Designing a minibinder against methylmalonyl-CoA mutase

The target is methylmalonyl-CoA mutase from the Terrabacteria group, possibly a single domain of the enzyme.

Target sequence: MNKRIKVVMAKLGLDIHWRGAVAVSRLLRDAGMEVVYLGNQFPEAIVSAAIQEGADVVGLSTLGGNHLTLGPKVVRLLRDQGMDDVMVLMGGVIPPDDFPALKKAGITEVFGPETTIEEIVNCIHDGIKLRESVS

Starting binder, a 65-residue helical design: GFSEEDIREFRRIMREYQRRMEELAREFGKDFNDPEFRRRSDALLEELQRRFDARPVLRRLFQAQ

Modelled complex:
């Protein structure tokens, strides 16, 4: 019996793009994932929800510089709770120059505005497959 | 609804937060793992949260986004 991938989706800021957190949430559900959409939240509430839901993935949509704090703090708080294998994905208005530093801070992948939903779905499936193969 | 004045105040606070975070990132050369950068950036985010928690109309604007 295949357990459905559980995603917690949240944002911090104004998300006015067509591919905002709501749209991505719907498309991930269409791909067969269970998605809990939190809306605008601060990192502690995001991590609490991820624990409560048993999330495999936390997806973060950011705007206006929030990426410098939101993603890395969420990763740190998850690790403090022993949830080291939860994938943290980021999207939104994020300068490409910041992508490498975010990945070094523990963000699994950072997506730009031209990223397709298929790329996001494949990233999640590949990450889950890798996690299961080394456990 | 929200008044235009409340929306402008919400955006002013968000832009001020963004400016301060960008200044901090420049100060540390975007070294996100520096413990002092992490401490100070966490403090900025916590301040933002307290401002919205203390001002109900701004908290509602935050939730409506």
């Amino acid at each position: 019996m295949n357990k459905r991938i559980k995603v917690v989706m949240a944002k911090l800021g104004l998300d006015i793009h067509w591919r905002g957190a709501v749209a991505v949430s719907r498309l991930l559900r269409d791909a067969g994932m269970e998605v809990v959409y939190l809306g605008n939240q601060f990192p502690e509430a995001i991590v609490s929800a991820a624990i409560q839901e048993g999330a495999d993935v936390v997806g973060l949509s950011t705007l206006g510089g929030n990426h410098l704090t939101l993603g890395p703090k969420v990763v740190r708080l998850l690790r403090d709770q022993g949830m080291d294998d939860v994938m943290v994905l980021m999207g939104g208005v994020i300068p490409p120059d910041d992508f490498p530093a975010l990945k070094k801070a523990g963000i699994t992948e950072v997506f730009g505005p031209e990223t397709t939903i298929e790329e996001i779905v494949n990233c999640i499936h590949d990450g889950i497959k890798l996690r299961e193969s080394v456990s | 609804g929200f008044s235009e004045e409340d929306i402008r105040e919400f955006r002013r606070i968000m832009r001020e937060y963004q400016r301060r975070m960008e200044e901090l990132a420049r100060e540390f050369g975007k070294d996100f793992n520096d413990p002092e950068f992490r401490r100070r950036s966490d403090a900025l985010l916590e301040e933002l949260q307290r401002r919205f928690d203390a001002r109900p109309v701004l908290r509602r604007l935050f939730q409506a986004q």

The site includes loops around target Leu14, Phe42 and Asn66, a helix bearing Leu68, Thr69, Lys73 and Arg76, and another bearing Asp98 through Ala105. All structures and binding effects described here are predicted, not measured. Each step makes replacements in the binder and is compared with the parent, the best design so far.

1. Binder loop residue Phe32 rests on target Leu68, Ala101 and Leu102, Arg38 in helix 2 lies against target Arg76, and terminal Gln65 hydrogen-bonds through the backbone to target Lys11. Do leucine in place of Phe32, valine in place of Arg38 and asparagine in place of Gln65 give the target a stronger partner? Yes, a stronger one is predicted, and it becomes the parent. Leu32 keeps the old contacts and adds Ala105, Val38 touches Arg76 without a like charge, and Asn65 keeps the backbone bond. Relieved repulsion may help, but no single replacement can take the credit.

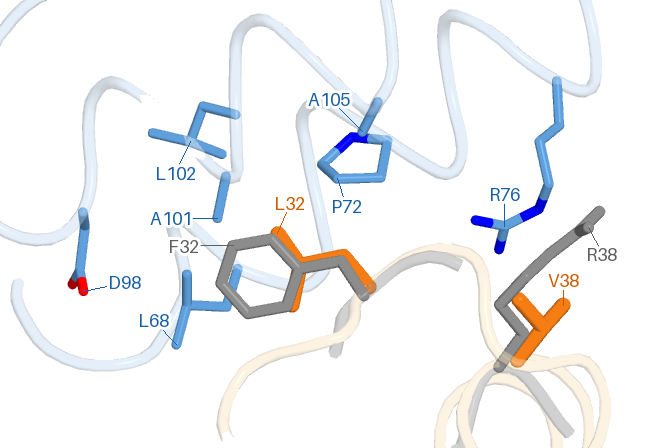
Leucine in place of Phe32 and valine in place of Arg38 near target Leu68, Arg76 and Leu102, with old side chains gray, new ones orange and target residues blue. The close-ups each come from a single predicted structure, whose polar contacts are dashed; a bond that most other predictions lack is treated as absent in the text.

2. Binder Asp42, in helix 2, forms salt bridges with target Lys73 and Arg76. What is the effect of isoleucine in its place? Very unfavourable: predicted binding suffers greatly. The model finds no reliable way to seat this variant, probably because a hydrocarbon side chain leaves those positive charges without a partner.

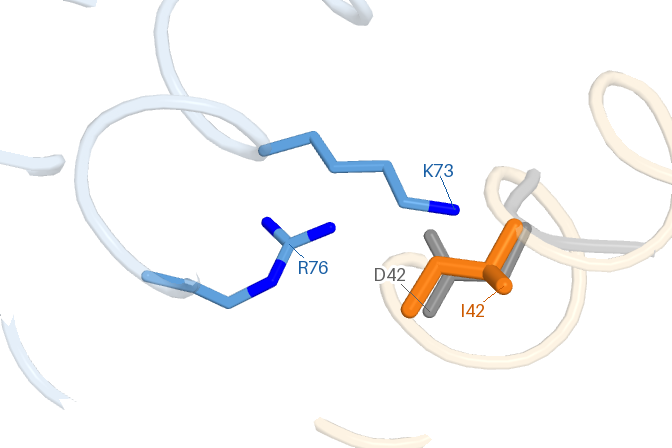
Isoleucine in place of Asp42, laid onto the parent's pose beside target Lys73 and Arg76.

3. Does arginine in place of the same salt-bridging Asp42 enhance affinity? No, predicted affinity is greatly diminished, and the placement is again uncertain. Arginine is polar, but its positive charge would be expected to repel target Lys73 and Arg76.

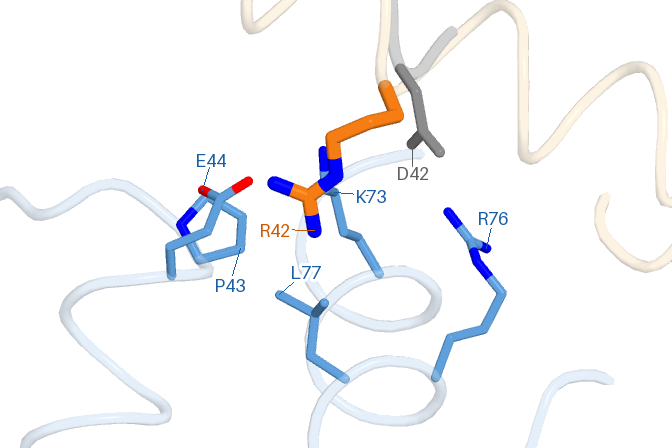
Arginine in place of Asp42, laid onto the parent's pose near target Glu44, Lys73 and Arg76.

4. Binder Arg15, in helix 1, grazes target Leu14, loop residue Asn33 hydrogen-bonds to the backbone of target Lys104, and Asp42 holds its salt bridges. Do methionine in place of Arg15, serine in place of Asn33 and proline in place of Asp42 strengthen binding? No, modelled binding gets much weaker, with no trustworthy arrangement of the complex. Proline removes the acid and may distort helix 2, although the other replacements could contribute.

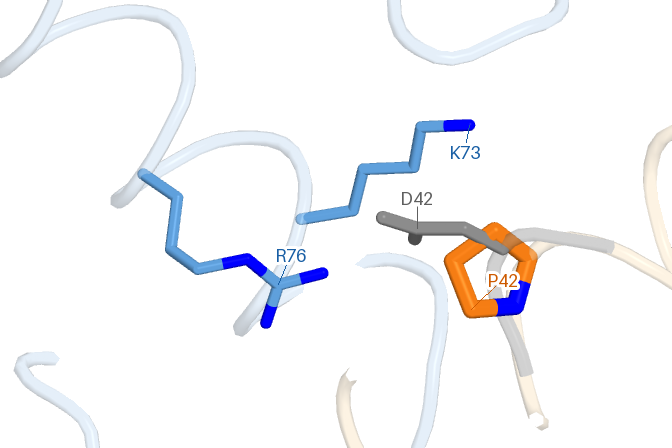
Proline in place of Asp42, with target Lys73 and Arg76.

5. Binder Phe10, in helix 1, lies against target Leu14. Does aspartate in its place make a stronger partner? No, a far weaker one is predicted, and it cannot be placed with confidence. A short, charged side chain is probably a poor cover for leucine, and losing the ring may also loosen the binder's own fold.

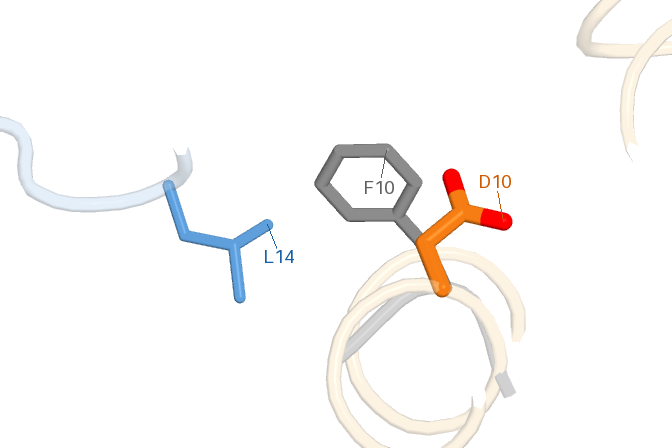
Aspartate in place of Phe10, laid onto the parent's pose beside target Leu14.

6. Binder Phe52, in helix 2, contacts target Phe42. How does valine in its place affect binding? Favourably: predicted binding improves, and this variant becomes the parent. Val52 makes no consistent target contact here, while binder Met14 gains one with target Gly13. The smaller side chain may let the helices settle differently, but the contacts alone do not explain the gain.

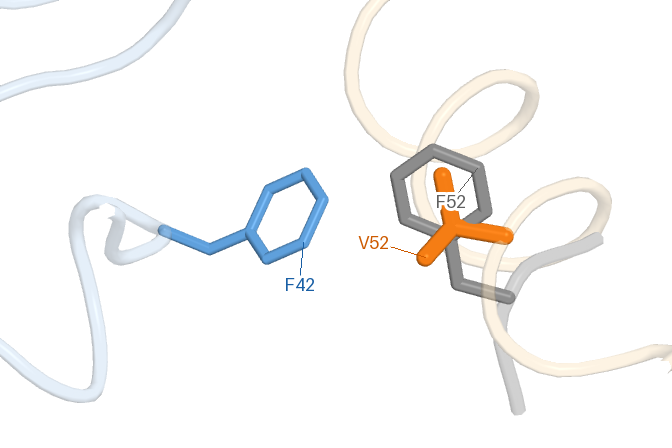
Valine in place of Phe52, with target Phe42.

7. Binder Leu32 sits on target Leu68, Ala101 and Leu102. Does tyrosine in its place enhance affinity? No, computed affinity is diminished. Tyr32 touches the same residues, and binder Asn33 loses its bond to target Lys104. A bulky ring with a hydroxyl may suit this nonpolar patch less well.

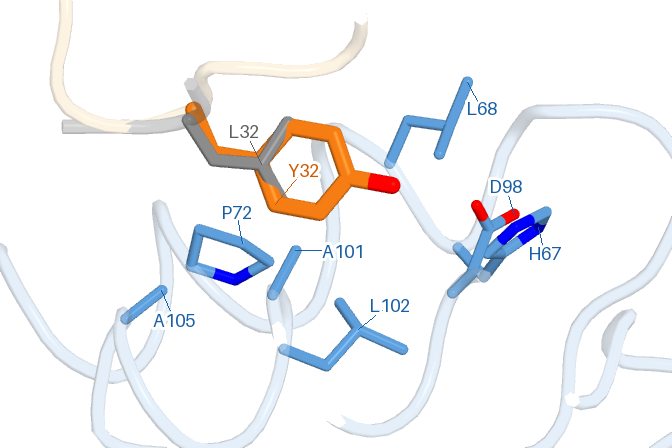
Tyrosine in place of Leu32, among target Leu68, Ala101 and Leu102.

8. Binder Gln49, in helix 2, leans on target Phe42. Does lysine in its place strengthen binding? No, predicted binding stays about the same, so the parent stands. Lys49 keeps that contact and forms a salt bridge with target Glu44, but binder Glu46 now lies near that acid too, perhaps cancelling the benefit. The Asn33 bond also goes, so its loss need not be costly.

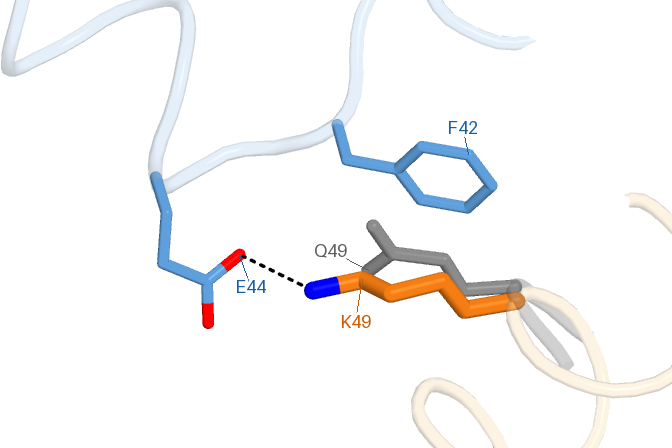
Lysine in place of Gln49, with target Phe42 and Glu44.

9. Binder Tyr17, in helix 1, touches target Asn66 and hydrogen-bonds to Thr69, while binder Val38 meets target Arg76 and Gln49 meets target Phe42. Do histidine in place of Tyr17, glycine in place of Val38 and tryptophan in place of Gln49 give a stronger partner? No, a much weaker one is predicted. His17 loses the hydrogen bond and only brushes Asn66, Gly38 scarcely reaches Arg76, and Trp49 stays on Phe42. Lost contacts, a helix loosened by glycine or tryptophan's bulk could each be responsible.

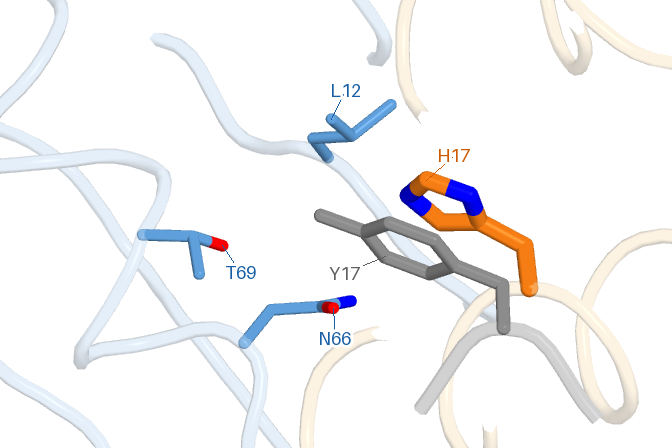
Histidine in place of Tyr17, with target Leu12, Asn66 and Thr69.

10. Binder Leu45, in helix 2, covers target Phe42 and Pro43. What is the effect of glutamate in its place? Very unfavourable: modelled binding suffers badly. Glu45 keeps those contacts and gains a salt bridge with target Lys73, but sits close to target Glu44. Repulsion and the cost of putting a charge against nonpolar surface probably outweigh the new pairing.

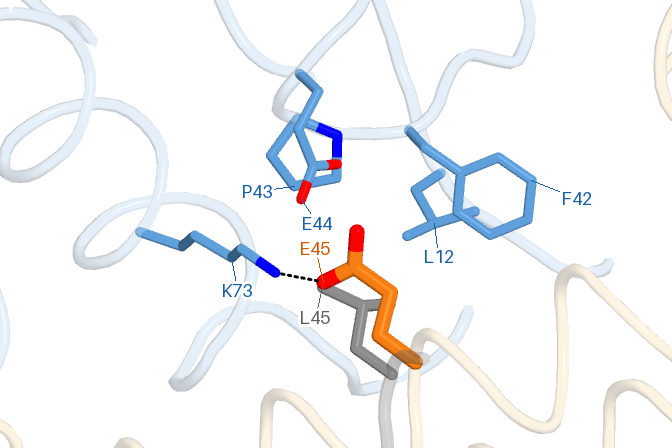
Glutamate in place of Leu45, near target Phe42, Pro43, Glu44 and Lys73.

11. Binder Ala25, in helix 1, only just reaches target Leu68. Does methionine in its place enhance affinity? No, predicted affinity is diminished. Met25 presses on target Gly65 and Leu68, and the Asn33 bond is lost. The added contact does not pay, which suggests there is little spare room here.

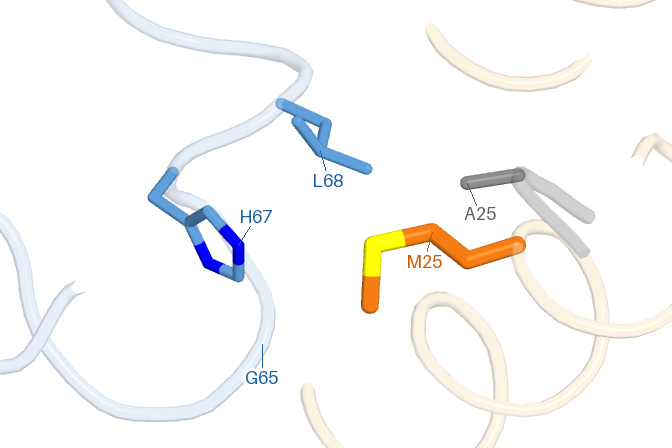
Methionine in place of Ala25, with target Gly65, His67 and Leu68.

12. Does tyrosine in place of Gln49, the binder residue leaning on target Phe42, strengthen binding? No, computed binding gets far weaker. Tyr49 keeps that contact and hydrogen-bonds to target Glu44, while binder Asp42 no longer nestles against target Lys73. A large, rigid ring may nudge helix 2 out of position where flexible lysine does not.

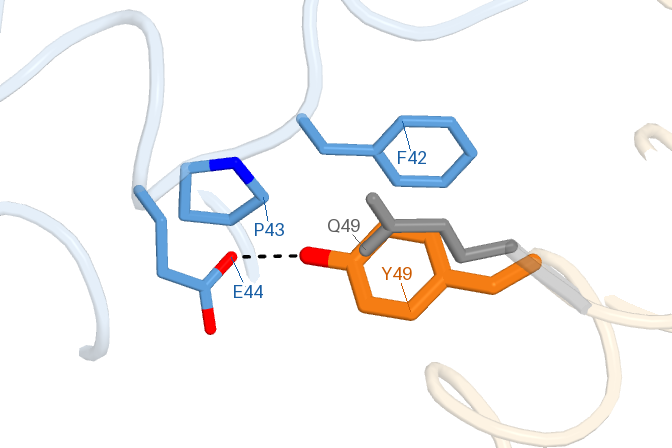
Tyrosine in place of Gln49, with target Phe42, Pro43 and Glu44.

13. Does histidine in place of Leu45, which covers target Phe42 and Pro43, make a stronger partner? No, an equivalent one is predicted, and the parent is kept. His45 trades Phe42 for target Thr69 while staying on Pro43. Polarity seems tolerable here, so the trouble with glutamate is probably its charge.

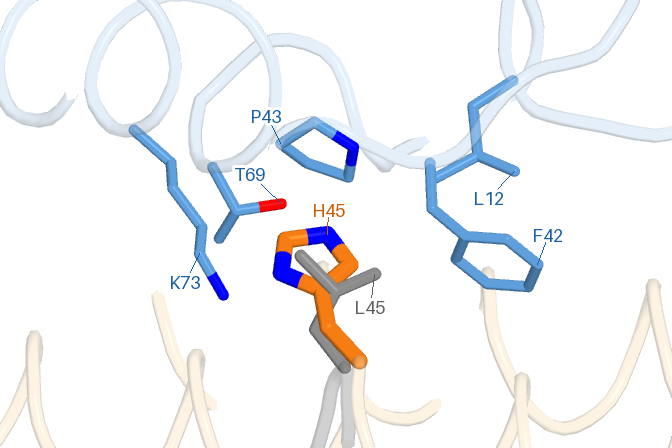
Histidine in place of Leu45, near target Phe42, Pro43 and Thr69.

14. How does valine in place of Leu32, on target Leu68, Ala101 and Leu102, affect binding? The effect is neutral: predicted binding is essentially unaltered, and leucine stays. Val32 keeps Leu68 and meets target Pro72 instead of the other residues. The patch appears to accept either aliphatic side chain more readily than tyrosine.

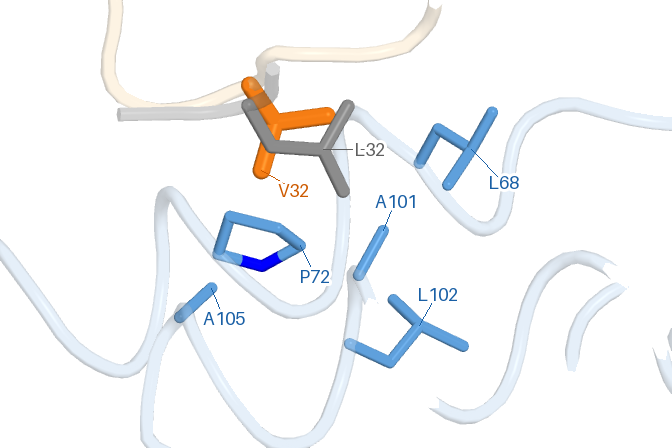
Valine in place of Leu32, among target Leu68, Pro72, Ala101 and Leu102.

15. Binder Met21, in helix 1, rests on target Thr69. Does serine in its place enhance affinity? Yes, predicted affinity is enhanced, making this the new parent. Ser21 hydrogen-bonds to Thr69, binder Glu22 gains a backbone-to-backbone bond with target Gly65, and binder Lys30 and Leu32 reach target Leu68 and Pro72, respectively. A small polar residue probably lets helix 1 draw closer while pairing with the threonine hydroxyl.

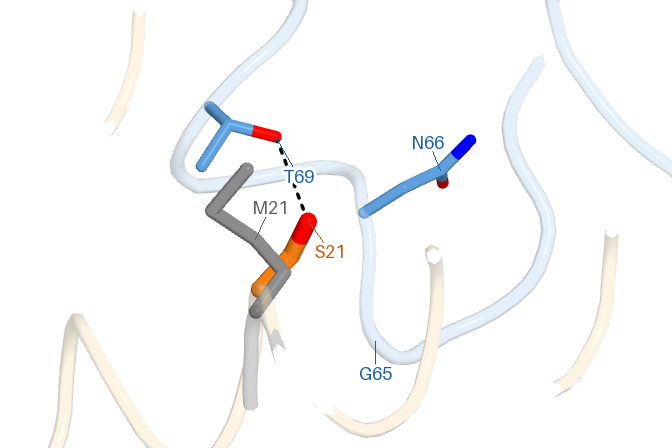
Serine in place of Met21, with target Gly65, Asn66 and Thr69.

16. Binder Tyr17 contacts target Leu12, Asn66 and Thr69, and Phe37 in helix 2 skims target Leu68 and Thr69. Phe62, in helix 3, lies on target Leu12, Asn40, Gln41 and Phe42. Do asparagine in place of Tyr17, isoleucine in place of Phe37 and histidine in place of Phe62 strengthen binding? No, modelled binding gets much weaker. Asn17 hardly reaches Asn66, Ile37 has no lasting target contact, and His62 keeps a backbone bond to Asn40 but leaves Leu12. The Glu22 backbone bond also disappears. Uncovering Leu12 is a plausible cause, though the replacements cannot be judged separately.

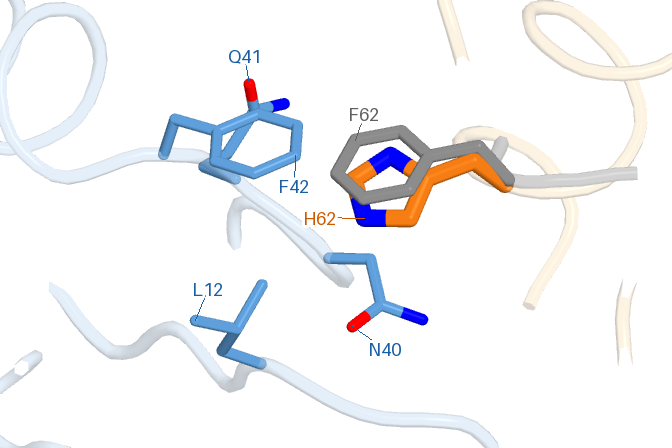
Histidine in place of Phe62, with target Leu12, Asn40, Gln41 and Phe42.

17. Does histidine in place of Gln49, against target Phe42, give a stronger partner? No, an equivalent one is predicted, so glutamine stays. His49 keeps the same contact, and its smaller ring may fit where tyrosine's does not.

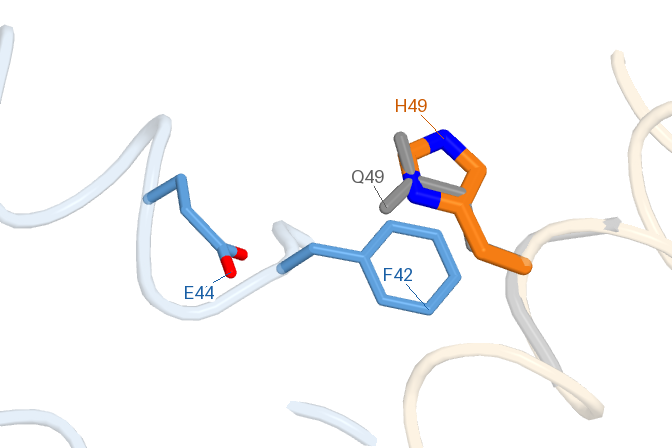
Histidine in place of Gln49, with target Phe42 and Glu44.

The best design comes from step 15 and carries Ser21, Leu32, Val38, Val52 and Asn65. It is predicted to bind far better than the start, with a confidently modelled interface in which Val52 does touch target Phe42.

Final binder: GFSEEDIREFRRIMREYQRRSEELAREFGKDLNDPEFVRRSDALLEELQRRVDARPVLRRLFQAN

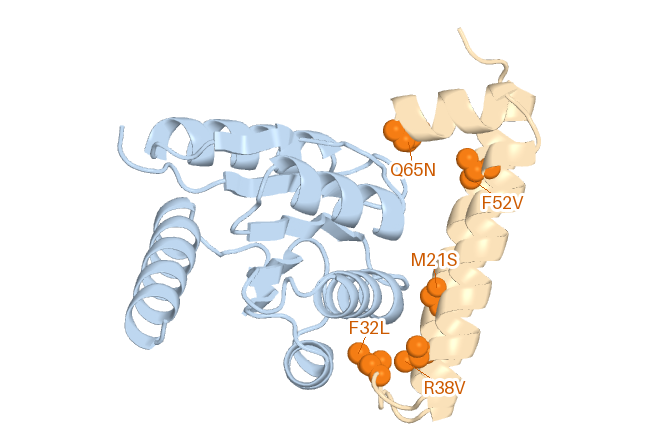
The whole final complex, with the target pale blue, the binder pale orange and side chains that differ from the start shown as orange spheres.

The predictions favor an acid at binder position 42, facing target Lys73 and Arg76, and a hydrophobic residue such as Phe10 over target Leu14. They favor small side chains where helix 1 meets the target: serine at 21 to bond with Thr69, and alanine at 25. Leucine or valine suits position 32, on the patch around target Leu68. Near target Phe42, they favor valine over phenylalanine at 52, and accept leucine or histidine at 45 and glutamine, lysine or histidine at 49. Binder Tyr17 and Phe62 look worth keeping, and Val38 avoids a like charge beside target Arg76, though these positions change only in combination with others.

The predictions argue against removing the acid at 42, adding one at 10 or 45, and placing methionine at 25 or tyrosine at 32 or 49. On this surface, an extra salt bridge or hydrogen bond seems to help only when the side chain also suits the space and charges around it.